An arginine on a loop of a Mycobacteriaceae serine/threonine protein kinase marks one edge of this binding site, which runs across neighbouring strands and loops.

Target sequence: MDTGARCDENQTLMAYGRTSKSLVVICVNRDGGLEYRGVRLSDNAPLHLPITRSSDGTLVASNDGVTYAVSPTQILVSSGNDVIYKDSWIEFKEASFSQSGTSSSATTTGSPTTTVSTTTVTVTSSVTPTTTKPAG

Starting minibinder, 71 residues: QLPARGAVNISEDDMYRLNRALQDLPLSSDDLQEVIDYSYRLLMLFRQGRYSSEAVSLYRRLYDIYERARQ

The predicted pose of the binder on its target:
Amino acid sequence: MDTGARCDENQTLMAYGRTSKSLVVICVNRDGGLEYRGVRLSDNAPLHLPITRSSDGTLVASNDGVTYAVSPTQILVSSGNDVIYKDSWIEFKEASFSQSGTSSSATTTGSPTTTVSTTTVTVTSSVTPTTTKPAG
Amino acid sequence: QLPARGAVNISEDDMYRLNRALQDLPLSSDDLQEVIDYSYRLLMLFRQGRYSSEAVSLYRRLYDIYERARQ
């Protein structure tokens, strides 16, 4: 990617989005927090904001009463109840992690094995014994 | 300086340096998706204190993208 928007050397790129008017990256800081880094393409104006994930999965940042909401389908910029900018992504990439701690392969076709997966015996159940992750 | 592809120990700093270097390169759409996926999974492993063979494997996948994209 050729980016006017990019994460810092102390951050990890988690998502990238492009609309006709903006570039956005979502970056993970070393402490686990997230940062929105946007660039307005008309004048290459940068904007960097702390951002957090809401319970519905939408990422939300605020600056001077303006809210920036990033979802897999769109960016929504609003002031109070007034929409300032809304656009669908022309291109959007994000880490495959829509739900934490669980394999997205819950819809495994053809095999009841999970990520490696099913220990078992249990062909009558496509549910597998759980793999326990250590607490971080 | 980035650890070579054959390294057996990868630090969190190594991941950050590689991730930053990748962002300076012209990545294809598919490579960008892989960089995002592998970097995030690697980060999640590090947050769990896991520096296992999976973490090294993810670093190697990222490093291979880096080598390919810088050519």
């Amino acid at each position: 990617m050729d980016t006017g928007a990019r994460c810092d050397e102390n951050q990890t790129l988690m998502a990238y989005g492009r609309t006709s008017k903006s570039l956005v990256v979502i970056c993970v800081n070393r402490d686990g927090g997230l940062e929105y880094r946007g660039v307005r393409l008309s004048d290459n104006a940068p904007l960097h904001l702390p951002i957090t994930r809401s319970s519905d999965g939408t990422l939300v940042a605020s600056n001077d009463g303006v809210t920036y909401a990033v979802s897999p389908t769109q960016i929504l910029v609003s002031s109070g109840n007034d929409v300032i900018y809304k656009d669908s992504w022309i291109e959007f990439k994000e880490a495959s992690f829509s739900q934490s701690g669980t394999s997205s392969s819950a819809t495994t076709t053809g095999s009841p094995t999970t990520t490696v997966s099913t220990t078992t015996v249990t062909v009558t159940s496509s549910v597998t014994p759980t793999t326990t992750k250590p607490a971080g | 300086q980035l650890p070579a592809r054959g390294a057996v120990n990868i630090s969190e700093d190594d991941m950050y340096r590689l991730n930053r270097a990748l962002q300076d390169l012209p990545l294809s759409s598919d490579d960008l998706q892989e960089v995002i996926d592998y970097s995030y999974r690697l980060l999640m492993l590090f947050r769990q204190g896991r520096y296992s063979s999976e973490a090294v494997s993810l670093y190697r996948r990222l490093y291979d993208i880096y080598e390919r994209a810088r050519q």

Every structure and outcome here is a model's prediction, and none has been measured.

That arginine, target R30, pairs with D13 on the binder's first helix, while the second helix lies against the target's strands. Each trial mutates the current lead, initially the starting design, and only improvements carry forward.

Compare N19→H + L27→V + R47→S with the current lead: which is predicted to bind more tightly?

Result: The lead. Binder H19 keeps the hydrogen bond to target L13's backbone, but V27, in the binder's loop, loses the backbone pairing with target M1. Position 47 had little contact to lose. The pose shifts, and no single mutation can be blamed.

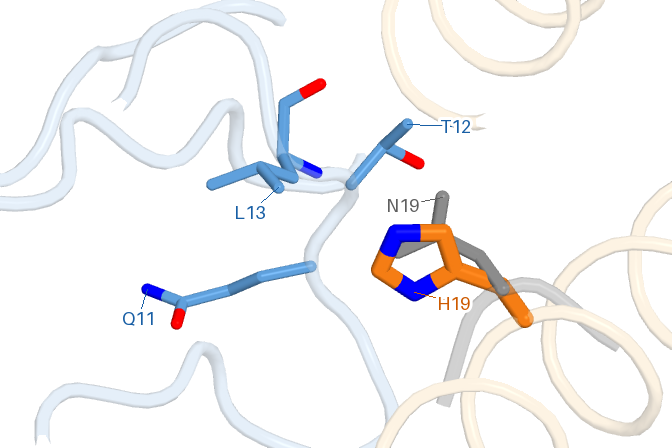
N19→H, old side chain gray and new orange, with target Q11, T12 and L13 in blue. Throughout, dashed lines are the polar contacts of just the one model drawn; the description keeps to bonds found in a majority of the models.

Is Q33→D + D37→E + S39→M expected to enhance or reduce affinity?

Result: Expected to reduce it sharply. No reliable pose emerges. In the lead's second helix, Q33 and D37 hydrogen-bond to the backbone of target E94 and S96, and S39 grazes target T12 and L13. Altered reach or added bulk may spoil this fit.

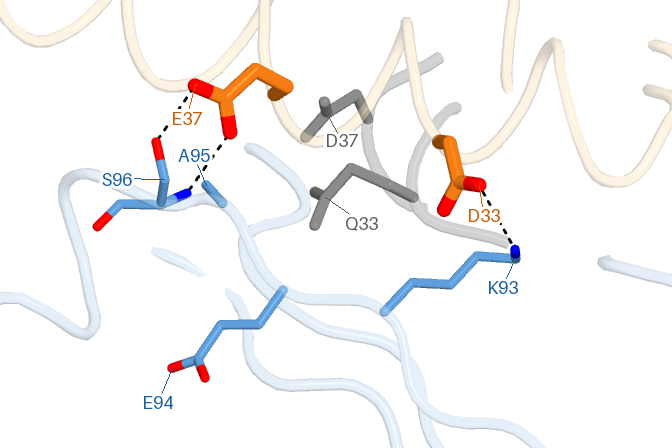
Q33→D + D37→E with target K93, E94, A95 and S96.

With Q23→M + I36→V, is the binder predicted to become less sticky?

Result: Yes, far less sticky in the model. Binder Q23 had hydrogen-bonded to target C7's backbone, which methionine's side chain cannot do, and I36 had nestled between target segments L13–A15 and K93–A95. The binder adopts a different pose, with M23 against target Y16, E91 and K93, and V36 against target Y16 and V25.

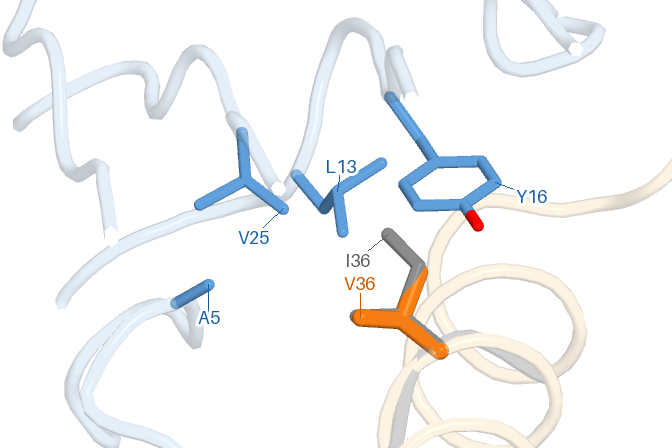
I36→V with target A5, L13, Y16 and V25.

Which should bind more tightly in the model, D13→Y + P26→W or the current lead?

Result: The lead. Uncharged Y13 gives up the binder's salt bridge to target R30 and finds no replacement, while W26, like the proline, only brushes target M1. The lost charge pair is the likelier cause.

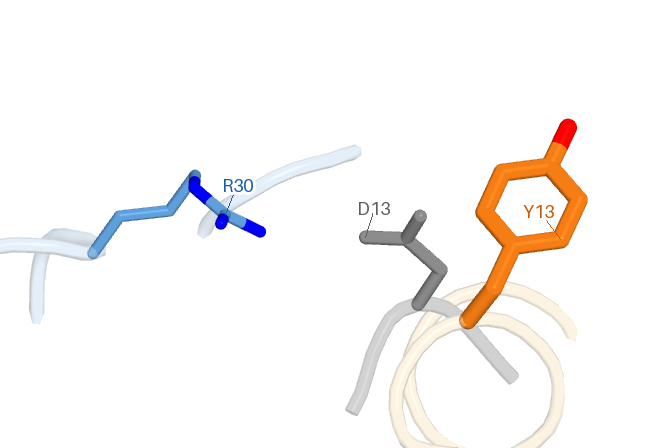
D13→Y with target R30.

Is N19→A + P26→Y + S29→Q expected to raise or lower affinity?

Result: Expected to lower it greatly. Binder A19 loses the hydrogen bond to target L13, and Y26 stays peripheral. At the start of the second helix, S29 had bonded to target E91 and K93; glutamine keeps only E91, perhaps because it is too long to fit both.

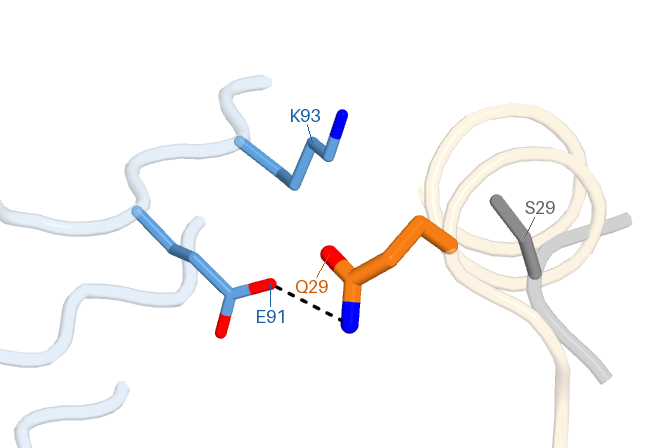
S29→Q with target E91 and K93.

Does I36→H + S39→Q loosen the binder's predicted grip?

Result: Yes, the predicted grip is far looser. The model cannot place the binder with confidence. Polar histidine probably suits the patch around target L13, M14 and A95 less than isoleucine does, though the larger residue at binder position 39 may contribute.

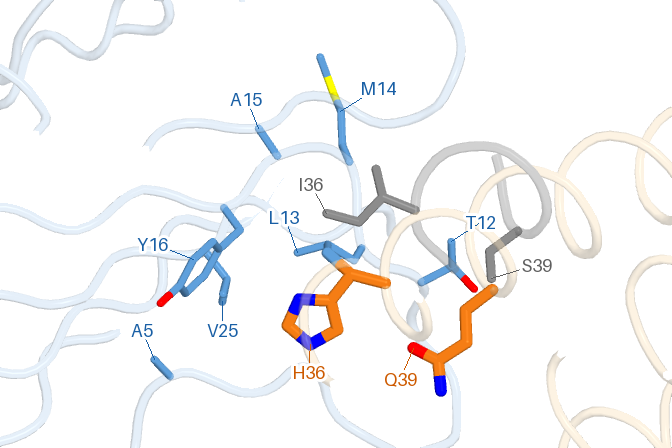
I36→H + S39→Q with target T12, L13, M14, A15 and Y16.

Compare M15→A + L43→Y with the current lead: which has the higher computed affinity?

Result: The variant, which becomes the lead. On the second helix, Y43 keeps leucine's packing against target T12 and V28 and extends to target R30. An aromatic ring offers a broad face to arginine, a plausible source of the gain. Binder A15 gives up only a glancing contact with target T12.

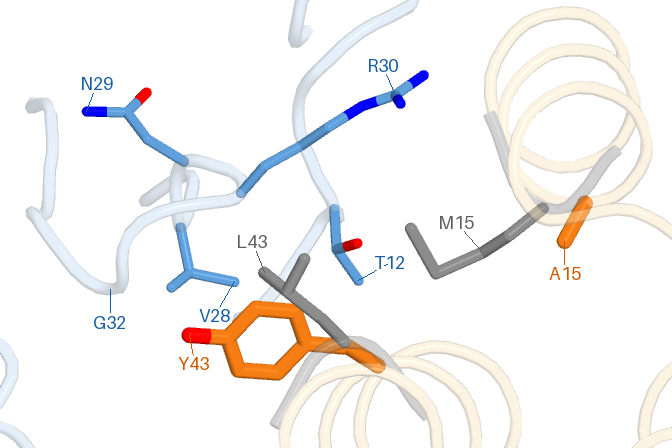
M15→A + L43→Y with target T12, V28, N29, R30 and G32.

Is N19→F + R20→K + P26→D expected to enhance or reduce affinity?

Result: Expected to do neither, so the lead stays. Binder F19 rests on target T12, K20 still holds a positive charge near target R6, and D26 makes no lasting contact. A new salt bridge from binder E12 to target R30 may offset packing lost at target M1, L13 and A15.

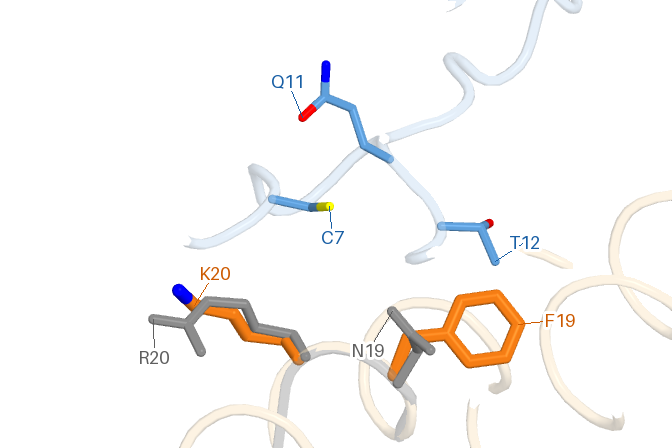
N19→F + R20→K with target C7, Q11 and T12.

With D24→L + D37→M + R41→D, does the modelled binder become less sticky?

Result: Yes, it is predicted to be less sticky. Binder L24 touches target R6 but cannot form aspartate's salt bridge, and M37 drops the hydrogen bond to target S96. Binder D41 hardly reaches target F97. Hydrophobic side chains seem poor substitutes for these polar links.

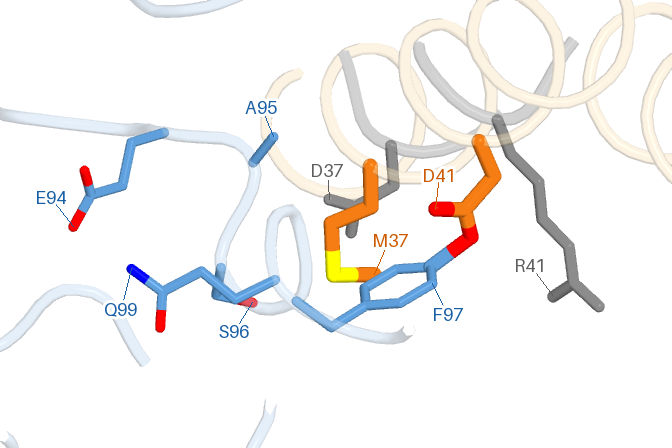
D37→M + R41→D with target A95, S96 and F97.

Between D24→Q + S29→Q + I36→R and the current lead, which is predicted to bind more tightly?

Result: The lead, by far. The variant has no trustworthy pose. Arginine at binder position 36 would bring charge into a largely hydrophobic seat beside positive target K93. The other mutations alter the partners of target R6 and K93, so the cause may be shared.

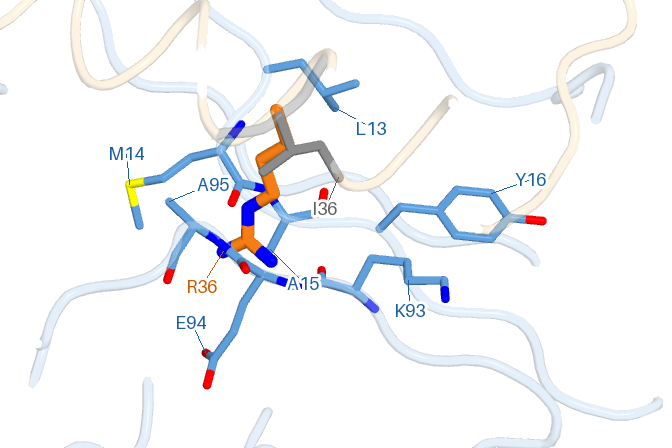
I36→R with target L13, M14, K93 and A95.

Is R20→Y + I36→Y + R47→G expected to strengthen or weaken binding?

Result: Expected to weaken it. Binder Y36 lies along target L13–Y16 but no longer spans to target K93–A95, suggesting that the ring has the wrong shape. Binder Y20 gains contacts with target R6 and D8, while G47 loses only faint ones. Binder Y43 also slips off target R30.

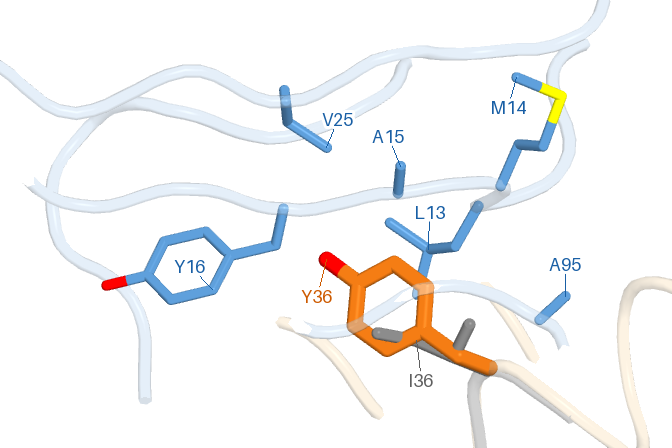
I36→Y with target L13, M14, A15, Y16 and A95.

Does L25→Y + L32→W make the binder less sticky in the model?

Result: Yes, predicted binding is much weaker. On the second helix, L32 had rested against target Y16 and K93; tryptophan meets target L13 instead, possibly because it is too bulky for the original space. In the binder's loop, Y25 has no stable partner.

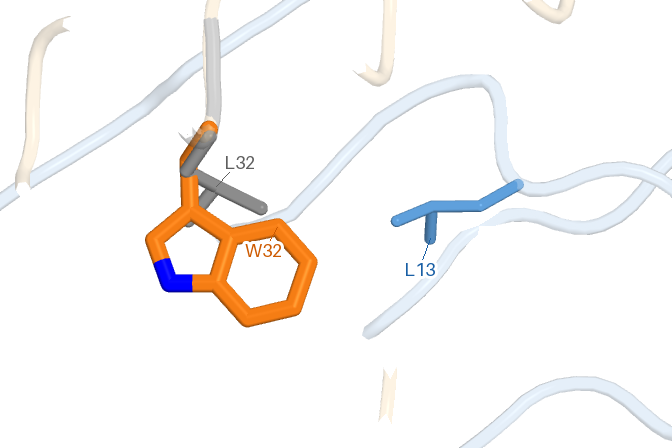
L32→W with target L13.

Compare Y16→F + L42→I with the current lead: which is modelled as the tighter binder?

Result: The variant, and both mutations carry forward. On the first helix, F16 retains packing with target N10, Q11 and R30 and adds target T12, while binder R20 picks up target D8. Dropping the hydroxyl may let the ring settle better. Binder I42 makes no lasting target contact, though an indirect effect is possible.

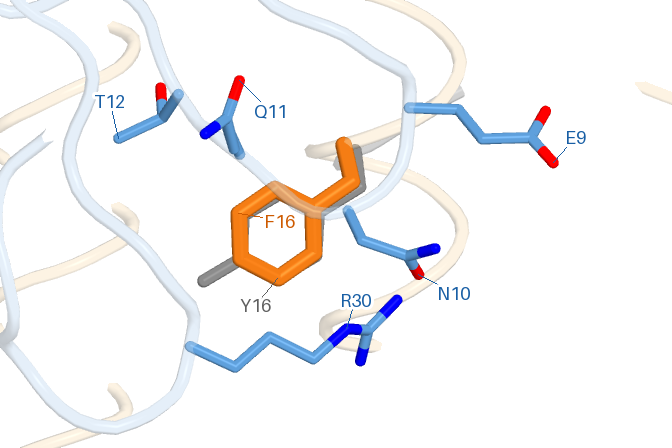
Binder Y16→F with target E9, N10, Q11, T12 and R30.

Is L18→M + N19→T + D37→E expected to enhance or reduce affinity?

Result: Expected to enhance it, making this the lead. Binder E37 keeps the bond to target S96's backbone and adds side-chain bonding and packing there, plausibly through its longer reach. Binder T19 loses the bond to target L13, M18 stays off the interface, and binder S39's backbone gains a bond to target T12. The earlier setback involving D37→E therefore more likely reflects its companion mutations.

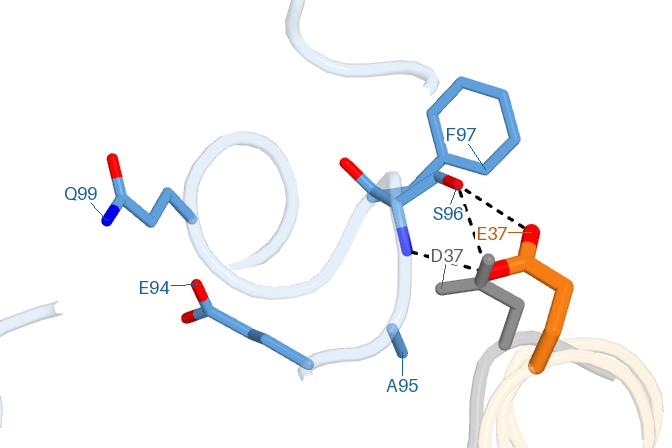
D37→E with target E94, A95, S96 and F97.

With Q23→W + P26→V + S29→D, is the binder expected to hold less firmly?

Result: Yes, far less firmly by prediction. No dependable pose is found. Tryptophan probably cannot reproduce binder Q23's fit against target R6, C7 and L13, and binder D29 would put a negative charge beside target E91. Binder P26 had scarcely any contact.

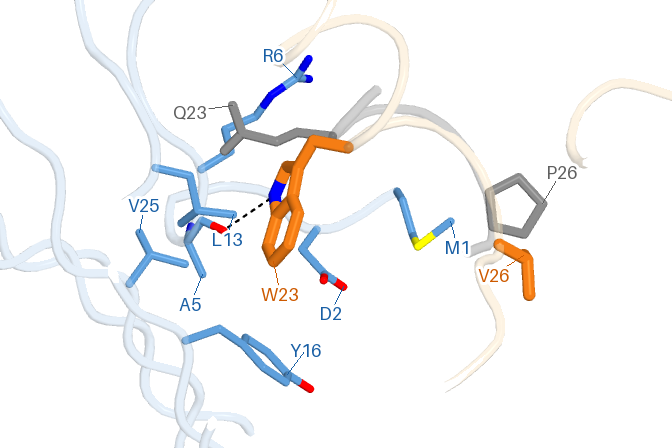
Q23→W + P26→V with target M1, D2, R6 and L13.

Which is predicted to bind more tightly, D13→A + D24→E or the current lead?

Result: The lead. Binder A13 loses the salt bridge to target R30. Binder E24 keeps its charge yet merely rests against target R6, suggesting that this charge pair depends on side-chain length too.

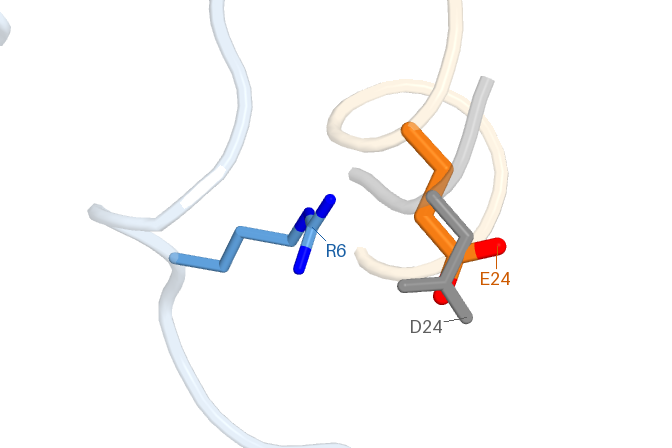
D24→E with target R6.

Is Q23→A + S39→R expected to raise or lower affinity?

Result: Expected to lower it steeply. The binder's placement becomes uncertain. Alanine removes the amide that bonds to target C7's backbone, while arginine may crowd the spot where binder S39 approaches target T12. Either could be responsible.

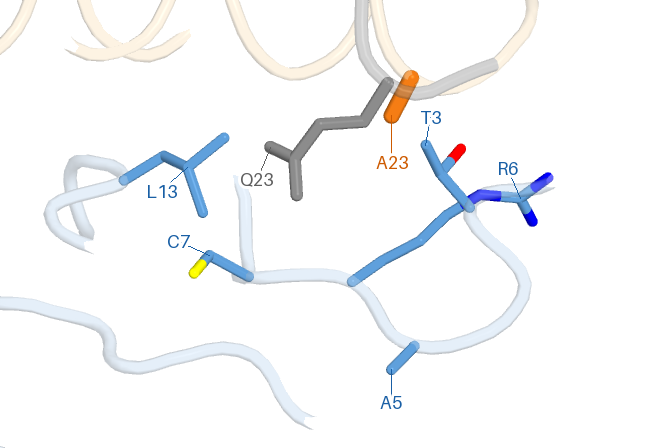
Q23→A with target R6, C7 and L13.

Does S29→A + Y43→M leave the modelled binder less sticky?

Result: Yes, its computed binding is far weaker. Without a hydroxyl, binder A29 cannot bond to target E91 and K93. Binder M43 still covers target T12 and V28 but loses tyrosine's packing with target R30 and its bonds to the backbone of target N29 and G32. These losses suggest that the hydroxyls help anchor the second helix.

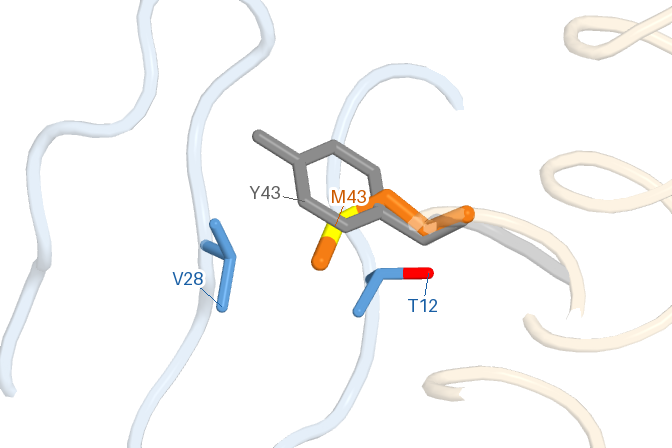
Y43→M with target T12 and V28.

Compare F16→Q + L27→W with the current lead: which has the stronger predicted binding?

Result: The lead. Binder Q16 trades part of the ring's packing for hydrogen bonds to target T12 and R30, and W27 swaps backbone pairing with target M1 for packing. Binder S29 and S39 also lose their hydrogen bonds, for which the new contacts apparently do not compensate.

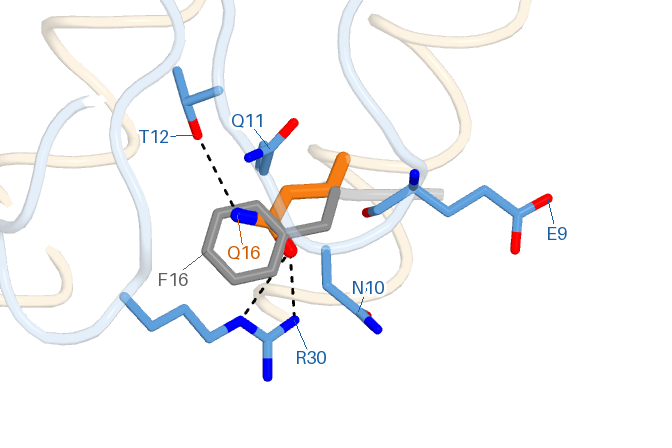
F16→Q with target E9, N10, Q11, T12 and R30.

The best design carries M15→A + Y16→F + L18→M + N19→T + D37→E + L42→I + L43→Y. It is predicted to bind far better than the start, with a confidently modelled interface.

Final sequence: QLPARGAVNISEDDAFRMTRALQDLPLSSDDLQEVIEYSYRIYMLFRQGRYSSEAVSLYRRLYDIYERARQ

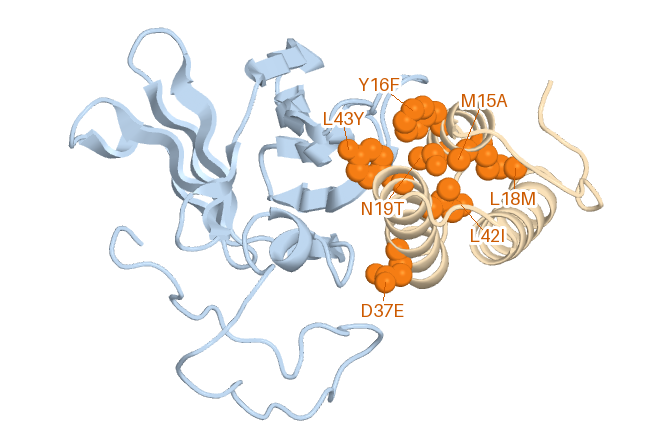
The final complex, target pale blue and binder pale orange, with side chains that differ from the start as orange spheres.

The predictions favor a binder with a compact aliphatic centre: I36 bridging target L13 and M14 to K93–A95, and L32 against target Y16 and K93. Around target R30 they favor aromatic rings, binder F16 and Y43, the latter also bonding to the target backbone, with acidic binder E12 and D13 supplying salt bridges.

They also favor polar side chains of fitting length: binder Q23 for target C7's backbone, D24 for target R6, S29 for target E91 and K93, and E37 for target S96. They disfavor replacing binder I36, Q23 or S29, enlarging positions 32 or 39, removing the acids at 13, 24 or 37, and disturbing L27's backbone pairing with target M1. Because mutations always come in groups here, each single-position preference remains an inference.